Target, a bacterial HIRAN domain-containing protein: MSHEIIPVSPELLALIGTEGINALGLPKREIFLLDIVVAGTSFCPIVQELYPTLLPDTVLRMVRQPPNEHDENAIAIYYEEHRIGYVPQELNLVISRLMDAGKEFYARVVQVKKIHEWVRISAKLFMIE

Starting binder, a nanobody: QVQLVESGGGLVQAGGSLRLSCAASGSTFSRLIVGWYRQAPGKQRDFLAVIYPGGSTDYADSVKGRFTISRDNAKNTAYLQMNSLKVEDTAVYYCAANAFGSGDPPYWGQGTQVTVSS

The two are predicted to dock like this:
């Protein structure tokens, strides 16, 4: 077997063609990108009730938003079906471009603190390759 | 920096109405998310309503249908119209604001008292 040519069965070739290399059961990689503080938690109605359930390592969804007049790069952060805030605007340009190019992302809770009236949610952002 | 001043509070009989104002000073009011909260003595500050820069709104279930948030960008002011007031609406009402997408704590006004008598 040489590095330039690898003979494959017709069945394997068809599988790669329709589902790519991931159909072979190879693990996806998680790439840590950065830490954030979730933006706008004070303006999401459910956060005052929900925040005690956001334990460390809780998985959060990152949802690319349609462009709006105030942030064409907006990325919402959800716990289950509830929006809890956004990726900070100063950090969202590159991530939004990668999401628009089909890359998958998610976040994990690091810490949740209520500081007077502010629910501060810190999280780590990951890309999945 | 944003400074917020609430006004329009006072004493009102149950079933009545009040309109609160939240005047913002500083630049770029049209880009702010503005929210209203209230706090009764000994209780946590509760979310009531939010208005986004584009004009979309959301409300806590406890006030939906009775309260309406609005904004007038030309006057740098947000409003909370409160109808069908109940004694349990008695509280200090606060406005809050921040730029969309900011990870910073929100700015708060000093509050305005609303007292609903039966």
């Amino acid at each position: 077997m040489s590095h330039e040519i690898i003979p494959v069965s017709p069945e394997l070739l068809a599988l790669i063609g329709t589902e790519g290399i991931n159909a072979l059961g190879l693990p996806k990689r998680e790439i840590f990108l950065l830490d954030i503080v979730v933006a706008g938690t004070s303006f999401c109605p459910i956060v005052q009730e929900l925040y005690p359930t956001l334990l460390p390592d809780t998985v959060l969804r990152m949802v690319r938003q349609p462009p709006n007049e105030h942030d064409e790069n907006a990325i919402a952060i959800y716990y289950e079906e509830h929006r809890i805030g956004y990726v900070p605007q100063e950090l969202n340009l590159v991530i939004s471009r990668l999401m628009d190019a089909g890359k998958e992302f998610y976040a994990r809770v690091v810490q949740v603190k209520k500081i007077h009236e502010w629910v501060r949610i810190s999280a780590k952002l990951f890309m999945i390759e | 920096q944003v400074q917020l001043v609430e006004s329009g509070g006072g004493l009102v009989q149950a079933g009545g109405s009040l309109r609160l104002s939240c005047a913002a000073s500083g630049s770029t009011f049209s880009r702010l998310i503005v929210g209203w909260y209230r706090q009764a003595p000994g209780k946590q500050r509760d979310f009531l309503a939010v208005i986004y820069p584009g004009g979309s709104t959301d409300y806590a279930d406890s006030v939906k249908g009775r309260f309406t948030i609005s904004r007038d960008n030309a006057k740098n002011t947000a409003y909370l119209q409160m109808n069908s007031l109940k004694v349990e609406d008695t509280a200090v009402y606060y406005c809050a604001a921040n730029a969309f997408g900011s990870g910073d704590p929100p700015y708060w006004g000093q509050g305005t008292q609303v007292t609903v008598s039966s």

The site is mostly target loops, including S42, F43, P45, H70 and Q89, with strand residues such as R83, Y86 and W118 alongside. Numbering is sequential along each chain, with no antibody scheme. All structures, and all gains or losses in binding, are computed rather than measured. Each step alters the template, the best design so far.

## Step 1

Q: The binder's P106, in CDR3, nestles against the target's S42, F43 and W118. Does P106A make the binder less sticky?

A: Yes, far less by prediction. No reliable docking emerges, perhaps because proline both fills this spot and braces the loop.

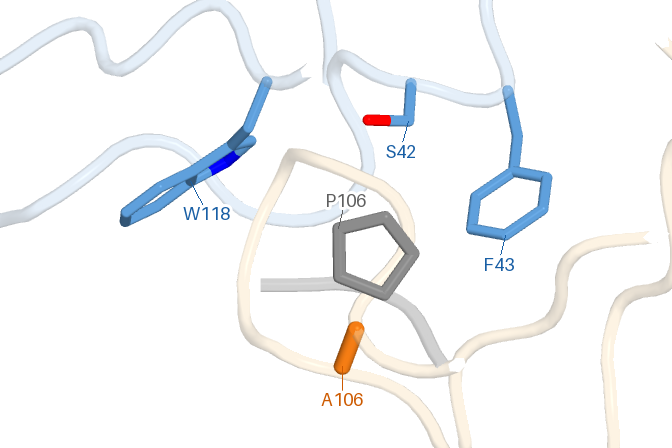
P106A laid onto the template's pose near S42, F43 and W118, with the old side chain gray, the new orange and target residues blue. The close-ups each come from a single predicted structure, whose polar contacts are dashed; the text follows the consensus of the predictions, so the two can differ.

## Step 2

Q: In which direction does P106K, at the same spot, push predicted binding?

A: Steeply downward, again without a trustworthy pose. A flexible, charged chain probably substitutes poorly for a ring beside aromatic residues.

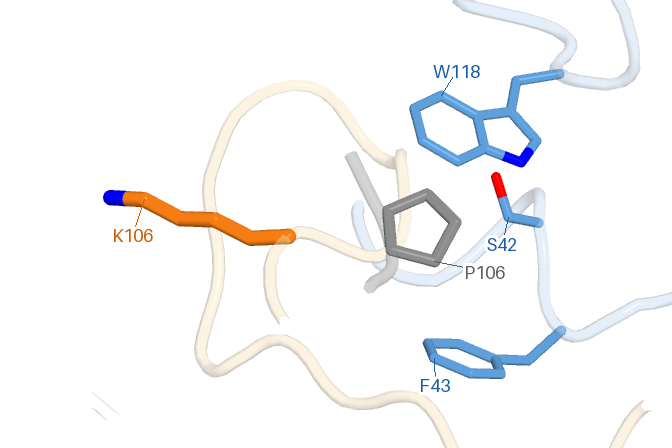
P106K with the target's S42, F43 and W118.

## Step 3

Q: In CDR2, P53 rests on the target's H70. Would discarding P53Q mean missing a better binder?

A: Yes, it is predicted to bind better and becomes the template. Glutamine still rests on H70, and its polar amide may suit that neighborhood.

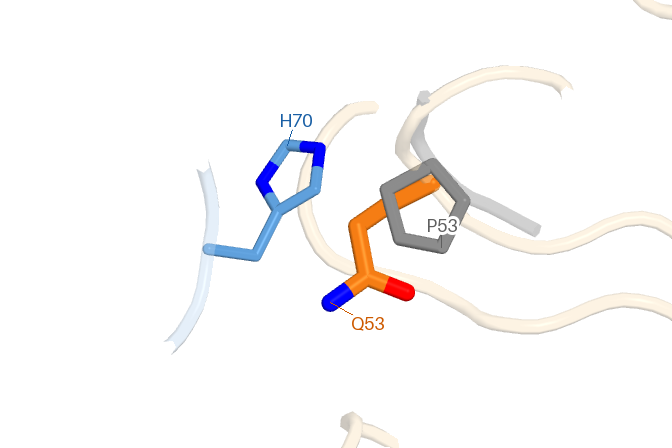
P53Q with the target's H70.

## Step 4

Q: CDR2's V50 touches the target's F43. Does V50F render the binder less effective?

A: Yes, predicted binding falls. Phenylalanine reaches both F43 and P45, but binder residues Y37, F47 and D58 lose hold of target Q48, F43 and P45, respectively. The ring probably crowds its neighbors.

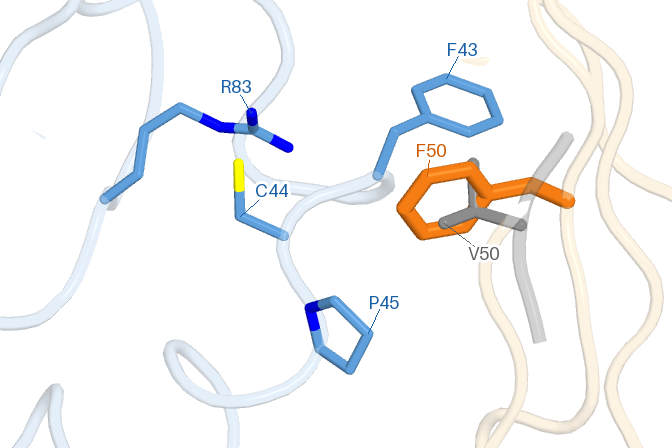
V50F with the target's F43, C44, P45 and R83.

## Step 5

Q: CDR3's P105 lies against the target's W118. Is the P105Y variant less sticky?

A: Yes, much less in the model. Tyrosine keeps W118 and hydrogen-bonds to E117, while binder S102 gains a backbone bond to target G40 and binder Y37 leaves target Q48. Proline's rigidity may matter more than added bonds.

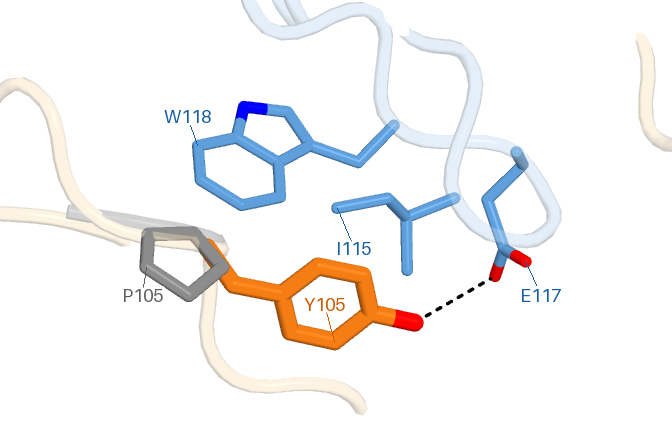
P105Y with the target's I115, E117 and W118.

## Step 6

Q: CDR3's D104 only grazes the target's W118. Which way does D104T push binding?

A: Upward, by prediction, and the replacement joins the template. Threonine also just grazes W118, so contacts do not explain the gain. Shedding a negative charge may help.

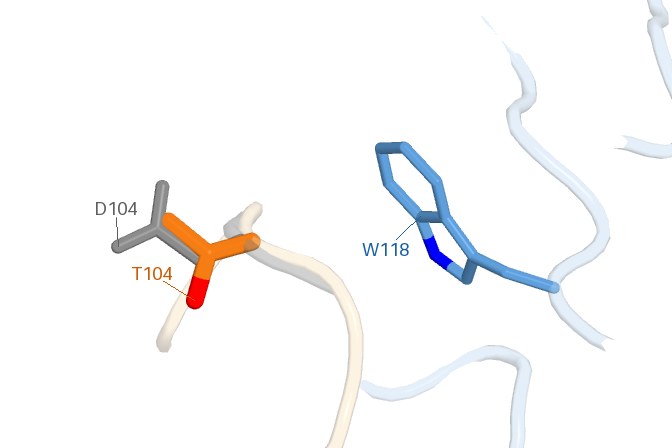
D104T with the target's W118.

## Step 7

Q: CDR2's G54 skims the target's E69 and H70, and P105 leans on W118. Would dropping the pair G54D and P105F forfeit a better binder?

A: No, predicted binding declines sharply. The binder docks differently, with D54 salt-bridging target R83 and F105 meeting target P45. Neither replacement can be blamed alone here.

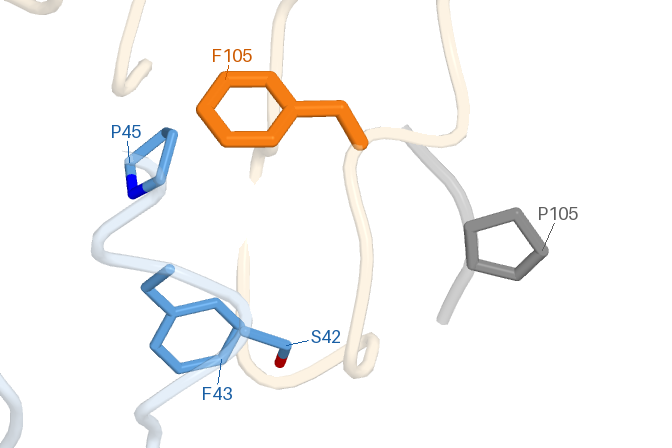
P105F with the target's S42, F43 and P45, the old binder laid onto the new pose.

## Step 8

Q: CDR3's G101 makes a backbone-to-backbone hydrogen bond with the target's Q89. Does G101R make the binder less effective?

A: Yes, far less by prediction. Arginine merely brushes target E90, the Q89 bond shifts to binder F100, and binder F47 and D58 lose F43 and P45. Accommodating a side chain here seems to displace the binder.

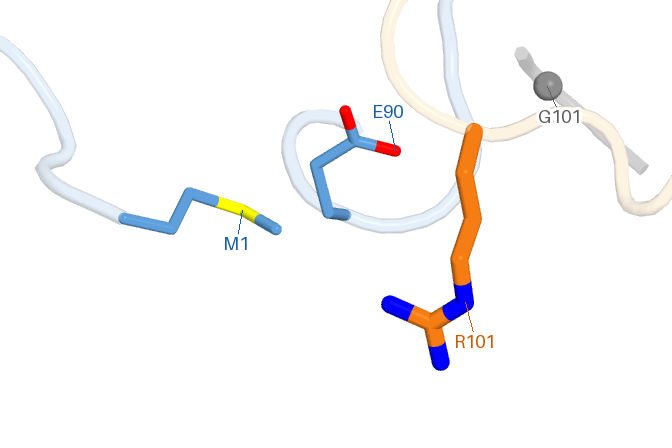
G101R with the target's M1 and E90, the old binder laid onto the new pose.

## Step 9

Q: CDR1's I33 presses on the target's F43. With I33N, does the binder become less sticky?

A: Yes, it is expected to. Asparagine still touches F43, though binder F47 no longer does. A polar amide is probably a poorer partner for this hydrophobic ring.

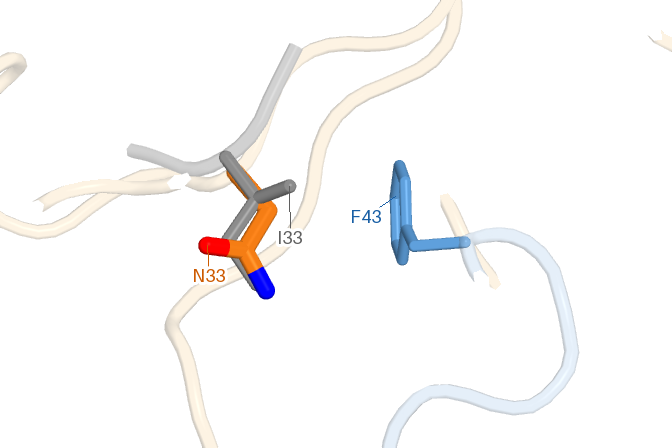
I33N with the target's F43.

## Step 10

Q: Where does I33Y, at that same contact with F43, send predicted binding?

A: Far downward. Tyrosine also meets F43, so the contacts leave the loss unexplained. It may be too bulky.

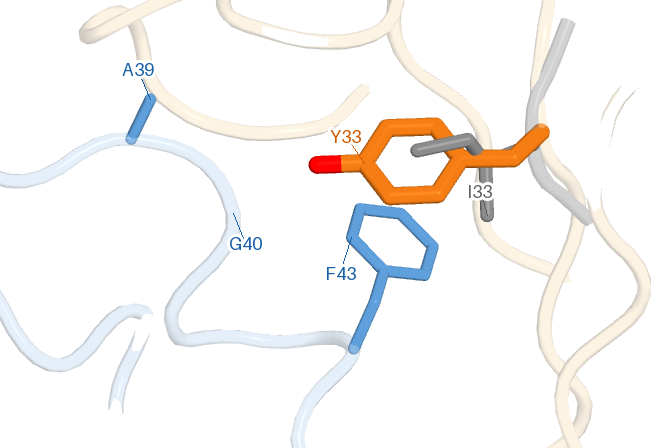
I33Y with the target's A39, G40 and F43.

## Step 11

Q: G101 holds the target's Q89 through its backbone. Would setting aside G101N mean missing a better binder?

A: No, modelled binding drops greatly. Asparagine keeps that bond, touches target P88 and Q89, and hydrogen-bonds to D71. Yet binder F47 and D58 again lose F43 and P45, suggesting that local gains cost the fit elsewhere.

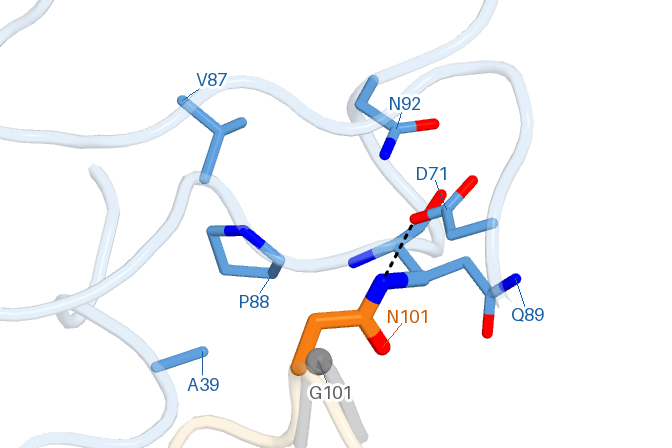
G101N with target residues including D71, P88 and Q89.

## Step 12

Q: CDR2's S56 hydrogen-bonds to the target's H70, and T104 brushes W118. Do S56D and T104I together make the binder less effective?

A: Yes, predicted binding weakens. D56 has no lasting target contact, while I104 still only brushes W118. The lost bond is a plausible cause, but neither replacement is tested separately.

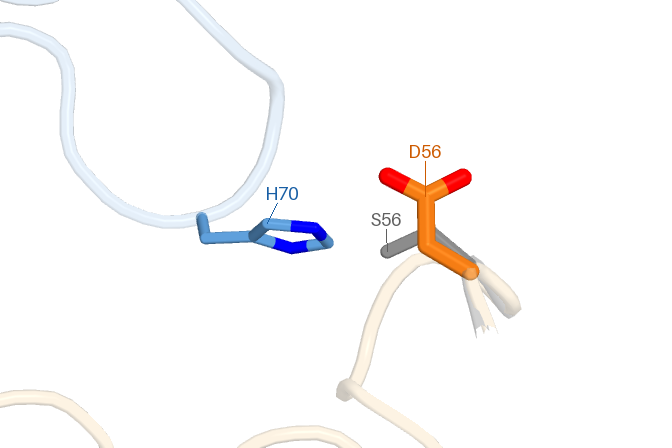
S56D with the target's H70.

## Step 13

Q: P105 sits against the target's W118. Does P105F alone leave the binder less sticky?

A: Yes, far less in the model. Phenylalanine retains W118 and binder S56 gains a backbone hydrogen bond to target E69, but binder P106 slips off target S42. As with tyrosine, the loop probably misses proline's constraint.

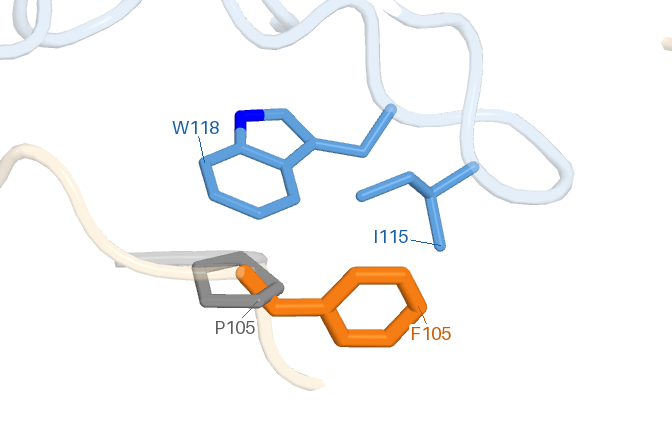
P105F with the target's I115 and W118.

## Step 14

Q: CDR2's D58 touches the target's P45, and CDR3's N98 touches F43. In which direction do D58N and N98K push binding?

A: Sharply downward by prediction, with no dependable pose. Lysine's charge beside F43 may be at fault, though the two effects cannot be separated.

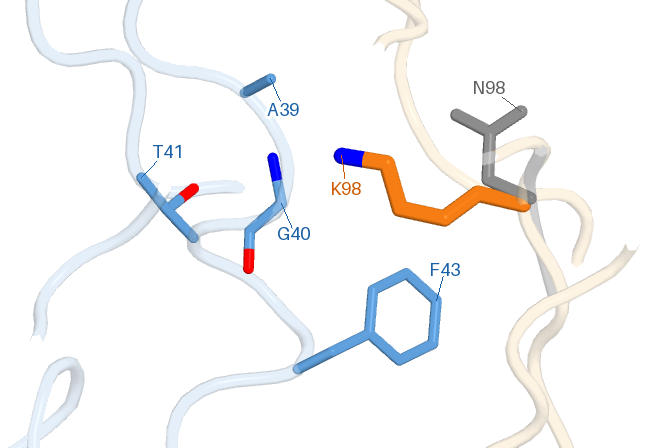
N98K laid onto the template's pose near the target's A39, G40, T41 and F43.

## Step 15

Q: I33 contacts the target's F43, while CDR3's G103 skims V37, A39 and W118. Would dropping the pair I33V and G103P forfeit a better binder?

A: Yes, predicted binding improves, and both enter the template. Valine keeps F43, and proline settles against target V37, A39 and P88. It may fill a hydrophobic patch and stiffen the loop, but the credit belongs to the pair.

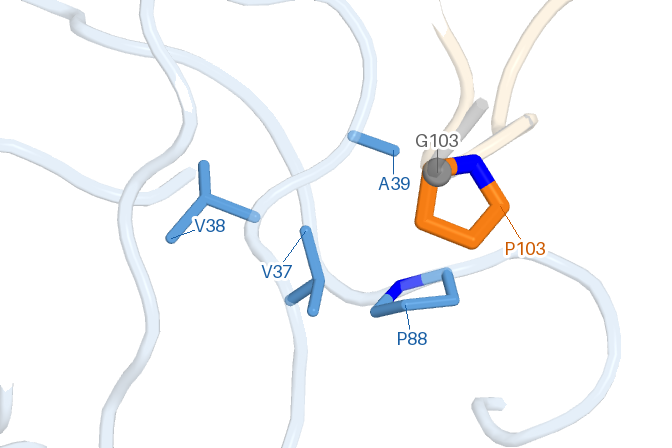
G103P with the target's V37, V38, A39 and P88.

## Step 16

Q: In the current template, Q53 lies on the target's H70 and hydrogen-bonds to its backbone. Does Q53T render the binder less effective?

A: No, it is predicted to be about equally effective, so Q53 stays. Threonine bonds to target E69's backbone instead, and binder S56 also bonds to E69. The exchange appears even.

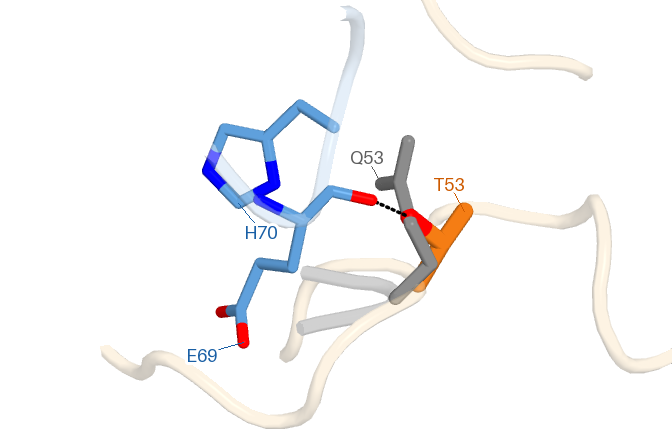
Q53T with the target's E69 and H70.

## Step 17

Q: G101 bonds to the target's Q89, and P106 touches S42, F43 and W118. With G101L and P106L, is the binder less sticky?

A: Yes, far less by prediction. L101 keeps the bond and touches target D71, Y86 and Q89, and binder S102 bonds to target G40. However, L106 loses W118, binder F47 leaves F43, and binder Y52 loses its hydrogen bonds to F43 and R83. Either replacement could be responsible.

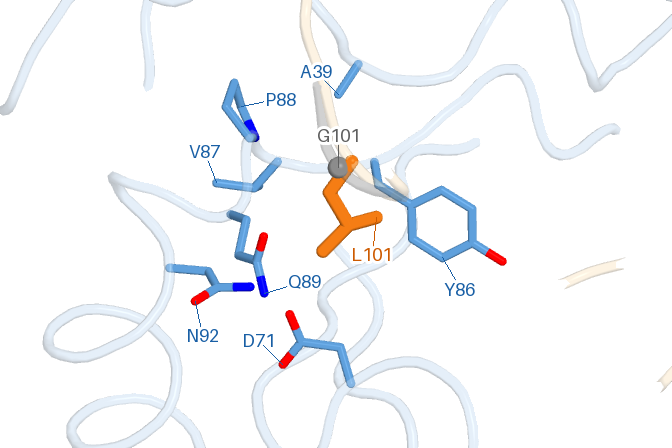
G101L with target residues including D71, Y86 and Q89.

## What this target wants

The best design carries I33V, P53Q, G103P and D104T, and is predicted to bind far better than the start, with a confidently modelled interface.

Its sequence: QVQLVESGGGLVQAGGSLRLSCAASGSTFSRLVVGWYRQAPGKQRDFLAVIYQGGSTDYADSVKGRFTISRDNAKNTAYLQMNSLKVEDTAVYYCAANAFGSPTPPYWGQGTQVTVSS

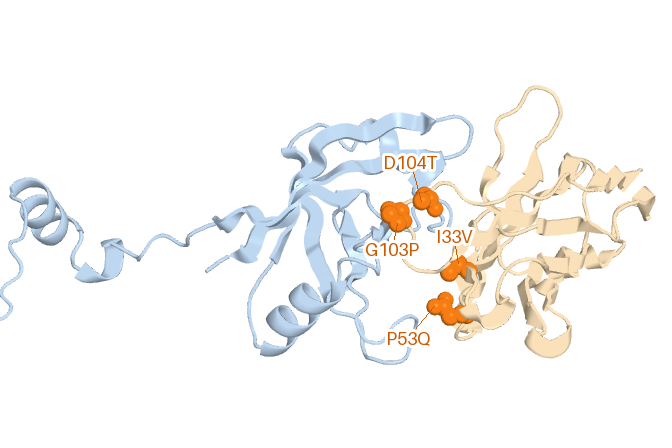
The final complex, target pale blue and binder pale orange, with side chains that differ from the start as orange spheres.

The predictions favor a snug enclosure of target F43 by binder V33, F47, V50, N98 and P106, with compact hydrophobic side chains at 33 and 50. In CDR3 they favor glycine at 101 against target Q89, prolines at 105 and 106 against W118, and threonine over aspartate at 104. Proline at 103 is supported only together with V33. At binder position 53, polar glutamine or threonine suits the target's E69 and H70.

Other binder residues contribute contacts but are never varied: F100 meets target H70, D71, A74 and Y86, Y52 bonds to F43 and R83, Y37 bonds to S42, and R45 and W108 flank E117.

The predictions disfavor aromatic bulk at binder positions 33, 50 and 105, asparagine at 33, and the tested replacements of G101 and P106. Extra local contacts count for little when they come with a looser fit around the target's F43.